The target is a bacterial ribbon-helix-helix domain-containing protein.

Target sequence: MSKTIERVQTGIRIEKRLLKVLKGLAEHLDMSVGDLIEGIALHSFENQPPFSKETLAKIEQLKSVYDLELSAQDSHTFKEPDGGGDL

Starting minibinder sequence: SKEKEERFKRLLFRGYVKSLSEPAKEAGLSYEEFVKKKAKEKSFKTLDIWIELVKTFLKMKTGFSEKERKLQKKLLKIFEKARAEKEAAAQ

Here is the predicted structure of the unmutated complex.
Amino acid sequence: MSKTIERVQTGIRIEKRLLKVLKGLAEHLDMSVGDLIEGIALHSFENQPPFSKETLAKIEQLKSVYDLELSAQDSHTFKEPDGGGDL
Amino acid sequence: SKEKEERFKRLLFRGYVKSLSEPAKEAGLSYEEFVKKKAKEKSFKTLDIWIELVKTFLKMKTGFSEKERKLQKKLLKIFEKARAEKEAAAQ
């Protein structure tokens, strides 16, 4: 029995290369970017890996194509050009 | 499946081409000039990854147009030349 849910539309700001990788991956998996983000978040909340070894290999290829070099270690330490260095 | 794998490789190649066209325009360079510049700036490791990706596309017997095939061959030449030049400079 599938669950009935409500969704809302909201705007978010995401690093541009990361977004391109997410869009490419969502297309490969035949789902929306929203579906993909929900799946990643729910898996992360339960400390469960969201992707198979095969899918992870495809993610690495997408990262190479879009020149995404950021890693998990870089998260929430990013700077934007207009934001200065104040953190 | 083989069909899904080929679809993914088409998605990869077309994403790669598109990801370079906007920065090339912003730099005031032709697509080819920009790719040559970017290739010279990249490490041996990155060039090797790009070379293997393009070789993977070229191994597909179908799924790419003749125009896309020509671009893949051109990109391979650019990347291999950049790698060879980088290797010579490191001697």

Nothing here was measured in an assay: all structures and all effects on binding are computed predictions.

Is F8L tolerated without loss of affinity? No, predicted affinity falls, so the starting design remains the parent sequence, on which the next mutation is made. F8, in the binder's first helix, rests against target residues H28, K58, Q61 and L62. With leucine there, the binder cannot be placed reliably on the target. Leucine is still hydrophobic, which suggests that the size or flat shape of the ring matters too.

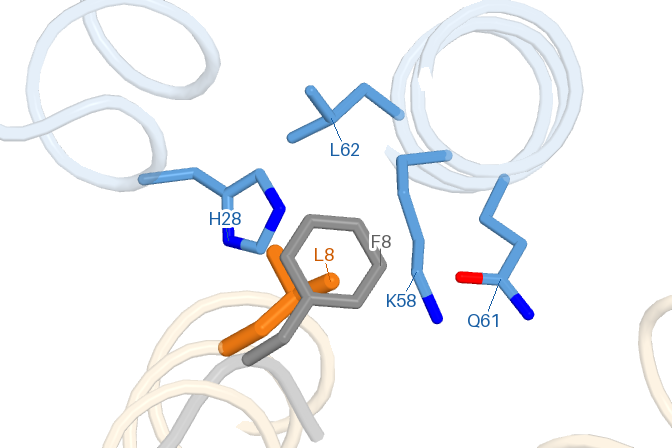
F8L beside target H28, K58, Q61 and L62, with the old side chain in gray, the new one in orange and target residues in blue. Throughout, dashed lines are the polar contacts of just the one model drawn; the text follows the consensus of the predictions, so the two can differ.

True or false: with F8A+L12Y, the binder no longer binds as well as the parent sequence? True, it is predicted to bind far less well. Alanine removes the ring at position 8, while tyrosine enlarges L12, which lies one helical turn away against target Q61, L62 and V65. No dependable model of the complex emerges, and this design alone cannot divide the blame between the mutations.

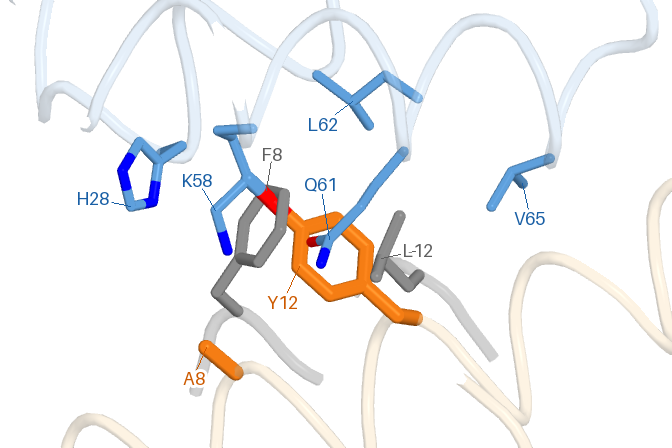
F8A+L12Y with target H28, K58, Q61, L62 and V65.

Does L12Y alone do anything to binding? Yes, it greatly weakens predicted binding, even with F8 intact. Leucine fits against target Q61, L62 and V65, whereas the tyrosine design has no well-defined bound position. A likely explanation is that this largely nonpolar spot has no room for a long, rigid ring with a polar tip.

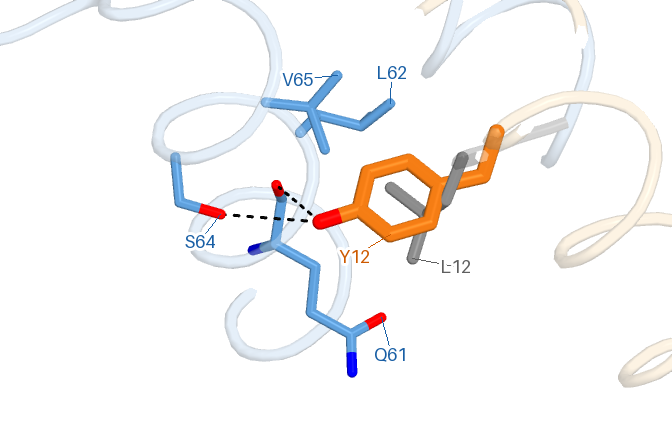
L12Y with target Q61, L62, S64 and V65.

Does the L12Y+I49E design gain or lose affinity compared with the parent sequence? It loses a great deal of predicted affinity. I49, in the binder's third helix, only grazes target S64, and putting a charge there does not make up for replacing L12. The placement of the binder is again uncertain. Since L12Y is so damaging alone, little can be learned about I49E.

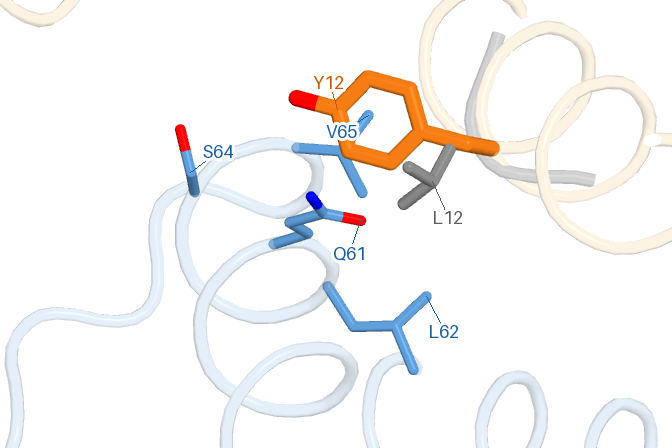
The L12Y mutation of this pair, with target Q61, L62, S64 and V65.

Does P23Q make this binder stickier to the target? Yes, it is predicted to be stickier, and this design becomes the parent sequence. P23, in the first helix, has no lasting contact with the target, while glutamine just reaches target D67. Elsewhere, binder E22 gains a salt bridge to target K20, binder W50 a hydrogen bond to target S64, and binder L11 contact with target H28. Binder R7 loses its hydrogen bond to the backbone of that histidine. Proline disrupts helices, so removing it may help the whole helix settle against the target.

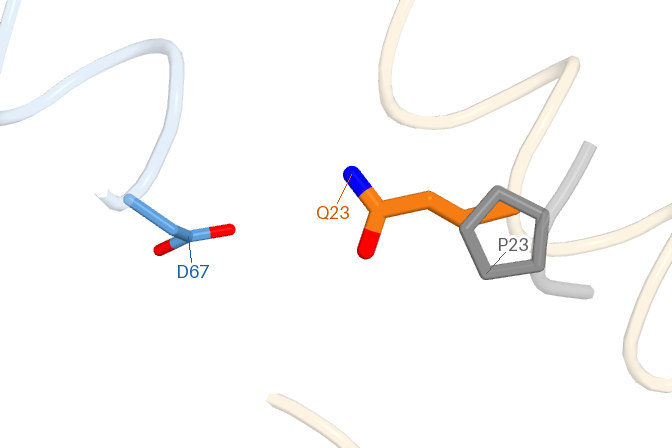
P23Q with target D67.

Is F8Y tolerated without loss of affinity? Yes, predicted affinity is about unchanged, and the parent sequence keeps F8. Tyrosine preserves the packing against target H28 and K58, gives up that against L62, and forms hydrogen bonds to target Q61 and the backbone of K58. The ring seems to be what counts, with the new polar contacts perhaps only offsetting the lost packing.

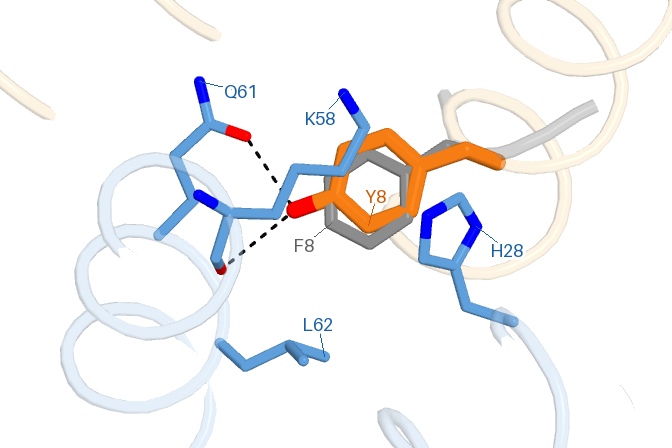
F8Y with target H28, K58, Q61 and L62.

True or false: with I49Y, the binder no longer binds as well as the parent sequence? False, it is predicted to bind about as well, though the mutation is not kept. Tyrosine turns a glancing contact with target S64 into real packing. Meanwhile, binder K42 loses its salt bridge to target D67, and binder W50 its hydrogen bond to the S64 backbone, so gain and loss may cancel.

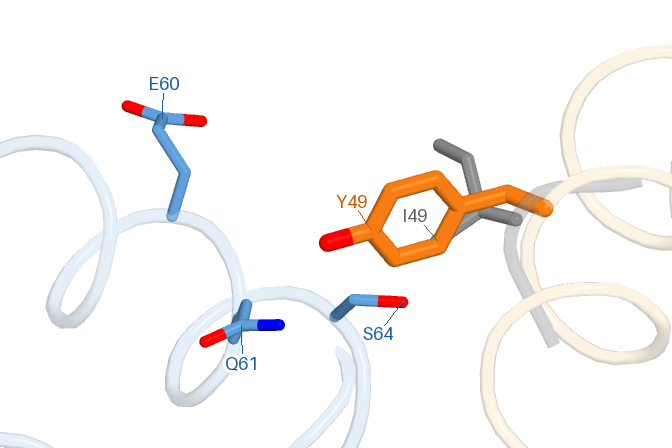
I49Y with target E60, Q61 and S64.

Does W50L+Q72M do anything to binding at all? Not really: the pair is neutral in the prediction and is not carried forward. W50, in the third helix, forms hydrogen bonds to the side chain and backbone of target S64. Leucine cannot do this, but lies against target S64 and V65, apparently a fair exchange. Position 72, in the binder's fourth helix, makes no persistent contact as either residue.

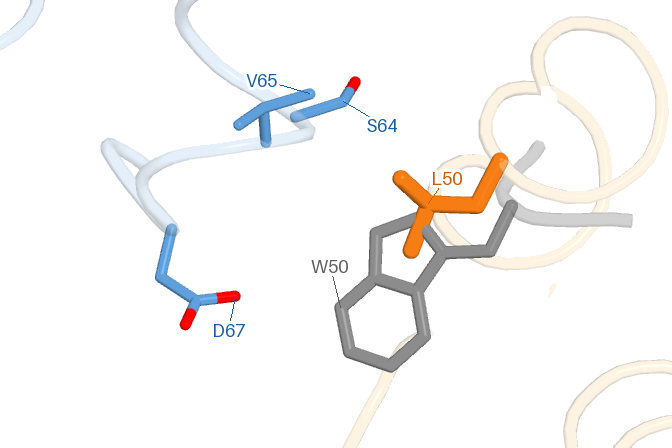
W50L with target S64, V65 and D67.

Does the Y16I design gain or lose affinity compared with the parent sequence? It loses predicted affinity. Both tyrosine and isoleucine at this first-helix position touch target V65, so the contacts do not explain the loss. Isoleucine is smaller and branches close to the backbone, and might support the helix or its neighbors less well.

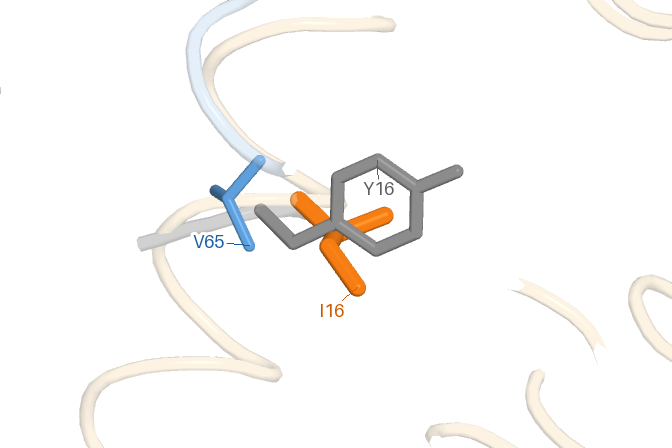
Y16I with target V65.

Does F8E+S19M make this binder stickier? No, it is predicted to be far less sticky. Glutamate keeps contact with target H28, adds a hydrogen bond to it and forms a salt bridge with target K58, but leaves L62. Farther along the first helix, methionine touches target V65 as well as Y66, which serine already reached. Other contacts shift, and binder E5 loses its own salt bridge to K58. Polar bonds probably cannot repay the loss of a buried ring, although S19M may share the blame.

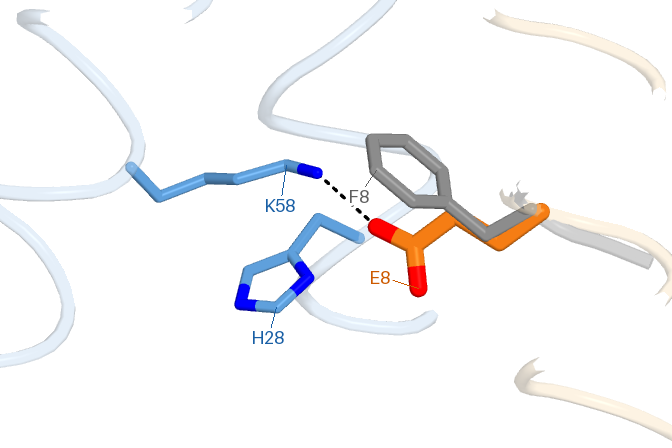
F8E with target H28 and K58, with the old binder superimposed on the new pose.

Is F8D tolerated without loss of affinity? No, predicted affinity drops sharply. The ring that lay against target H28, K58 and L62 becomes a short, charged side chain, and no trustworthy bound arrangement is found. An acid might look like a good partner for K58, but lysine also has a long hydrocarbon stem, and this site appears to prefer having its nonpolar surface covered.

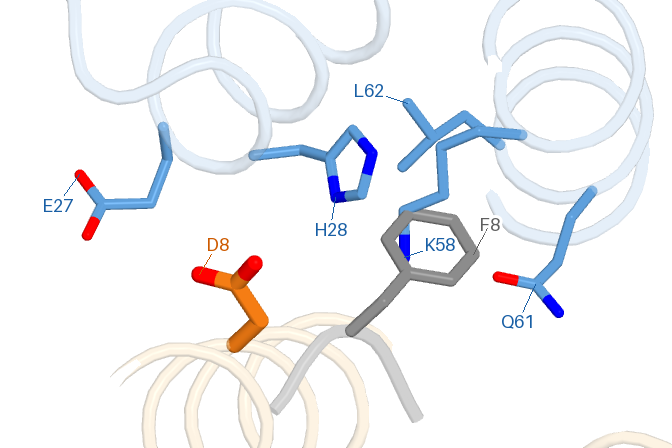
F8D with target E27, H28, K58, Q61 and L62.

True or false: with L11K+W50L, the binder no longer binds as well as the parent sequence? False, modelled binding is about equal, and the parent sequence stays. In the first helix, L11 leans on target E27 and H28, while lysine keeps only E27 and adds a salt bridge to it. W50L again trades hydrogen bonds for packing on target S64 and V65. Among other shifts, binder K45 gains a salt bridge to target E60 and binder E22 loses its bridge to target K20. The exchanges seem to balance.

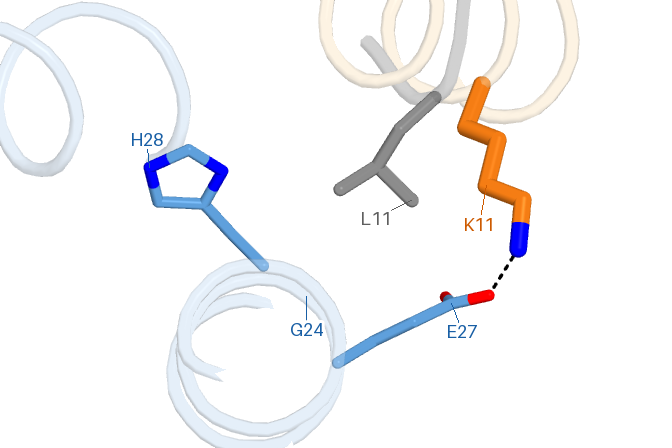
L11K with target G24, E27 and H28.

Does F8W+Y16I do anything to binding? Yes, it weakens predicted binding. Tryptophan retains the packing against target H28, K58 and L62 and adds a hydrogen bond to Q61. Isoleucine still touches target V65, but binder L12 no longer does. Y16I alone also lowers predicted affinity, so it could account for this result, and tryptophan shows no sign of rescuing it.

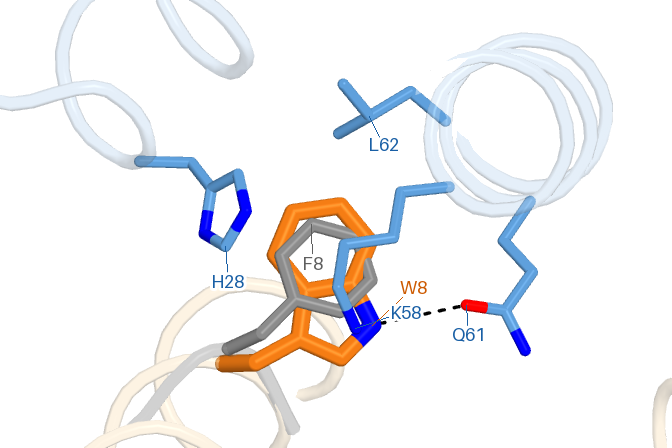
F8W with target H28, K58, Q61 and L62.

Does the R7K+K42Y design gain or lose affinity compared with the parent sequence? It is predicted to lose affinity. R7, in the first helix, makes a salt bridge to target D30 and a hydrogen bond to the backbone of target E27. K42, in a binder loop, pairs with target D67. Neither replacement holds a steady contact, and binder W50 also loses its hydrogen bonds to target S64. Lysine keeps arginine's charge but may lack the reach and branched tip needed here. Either mutation could be responsible.

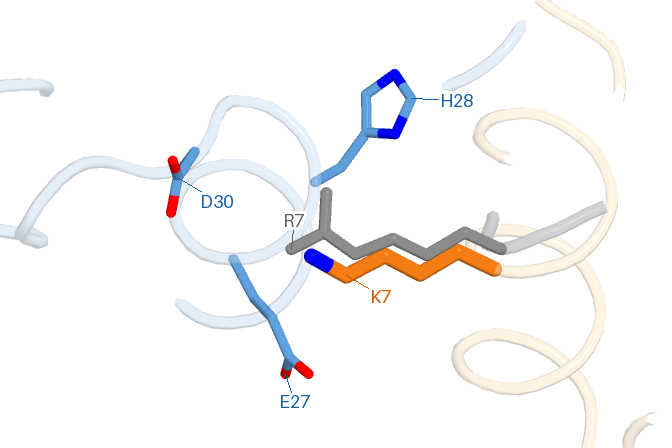
R7K with target E27, H28 and D30.

Does T62E make this binder stickier? No, it is expected to be about equally sticky, and it is not kept. Binder position 62 lies in a loop, where neither threonine nor glutamate engages the target, so the added charge probably has little to act on.

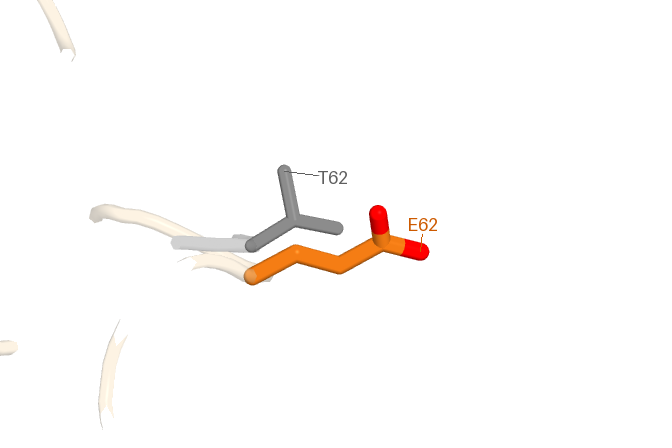
T62E, with no target residue near enough to be drawn.

Is L20H+K38H tolerated without loss of affinity? Yes, predicted affinity even improves, and both mutations join P23Q in the parent sequence. L20, in the first helix, has no stable target contact, whereas histidine forms a hydrogen bond to target D67. In the second helix, K38H replaces a salt bridge to the same aspartate with a hydrogen bond. Among other adjustments, binder I49 settles against target S64. Surrounding D67 with hydrogen-bond donors plausibly explains the gain, but neither histidine can be credited alone.

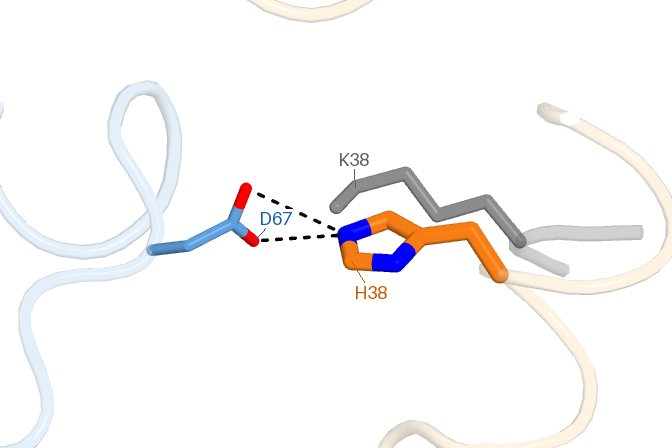
K38H with target D67.

True or false: with L12E+H20M, the binder no longer binds as well as the parent sequence? True, predicted binding is much weaker, and the complex cannot be modelled with confidence. Glutamate brings a charge to where leucine met target Q61, L62 and V65, while methionine cannot replace histidine's hydrogen bond to target D67. Both changes are plausibly harmful, and their effects cannot be separated.

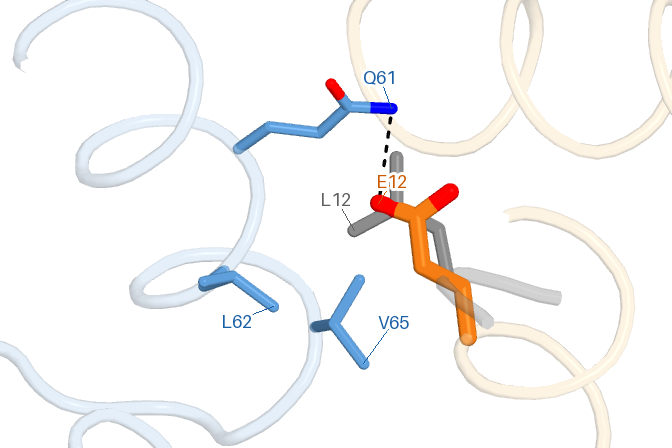
L12E with target Q61, L62 and V65.

Does H20R+W50K do anything to binding at all? Yes, it severely weakens predicted binding, so the parent sequence stands. The mutations remove the histidine bonded to target D67 and the tryptophan bonded to the backbone of target S64. With no reliable bound structure, the cause is uncertain. Arginine may be too long for the space beside D67, or lysine may be unwelcome where tryptophan and leucine both fit.

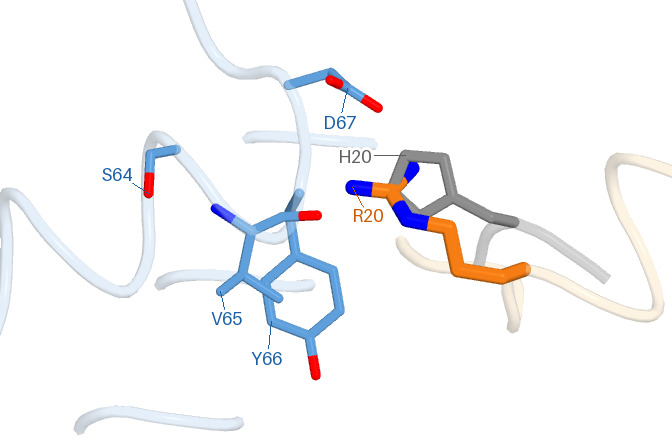
H20R with target S64, V65, Y66 and D67, with the variant superimposed on the earlier design's pose.

The best design overall carries L20H+P23Q+K38H. It is predicted to bind far better than the starting design, and its interface is modelled with confidence.

Final sequence: SKEKEERFKRLLFRGYVKSHSEQAKEAGLSYEEFVKKHAKEKSFKTLDIWIELVKTFLKMKTGFSEKERKLQKKLLKIFEKARAEKEAAAQ

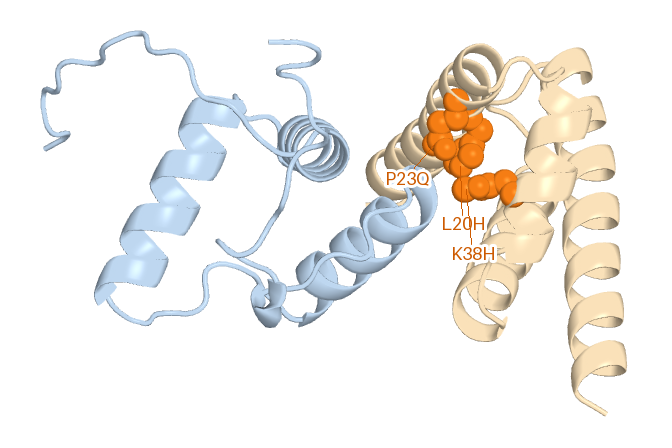
The whole final complex, with the target in pale blue, the binder in pale orange and the side chains that differ from the start as orange spheres.

Against this target, the predictions favor a binder whose first helix lays well-fitted hydrophobic side chains over target H28, K58, Q61, L62 and V65. Binder position 8 does best with an aromatic ring, either phenylalanine or tyrosine. Position 12 favors leucine, and position 16 favors tyrosine over isoleucine.

Around that center, they favor polar partners for the target's acidic loop residues. In the best design, binder H20, Q23 and H38 all form hydrogen bonds to target D67, binder K42 pairs with target D67 and E69, and binder R7 pairs with target D30. There is more freedom at binder positions 11, 49, 50, 62 and 72, where I49Y, T62E, L11K+W50L and W50L+Q72M leave predicted binding about the same.

The predictions argue against a smaller or acidic side chain at binder position 8, tyrosine at 12 and proline at 23. On the weaker evidence of paired mutations, they also discourage putting an acid at 12, replacing R7 and K42 together, or combining arginine at 20 with lysine at 50.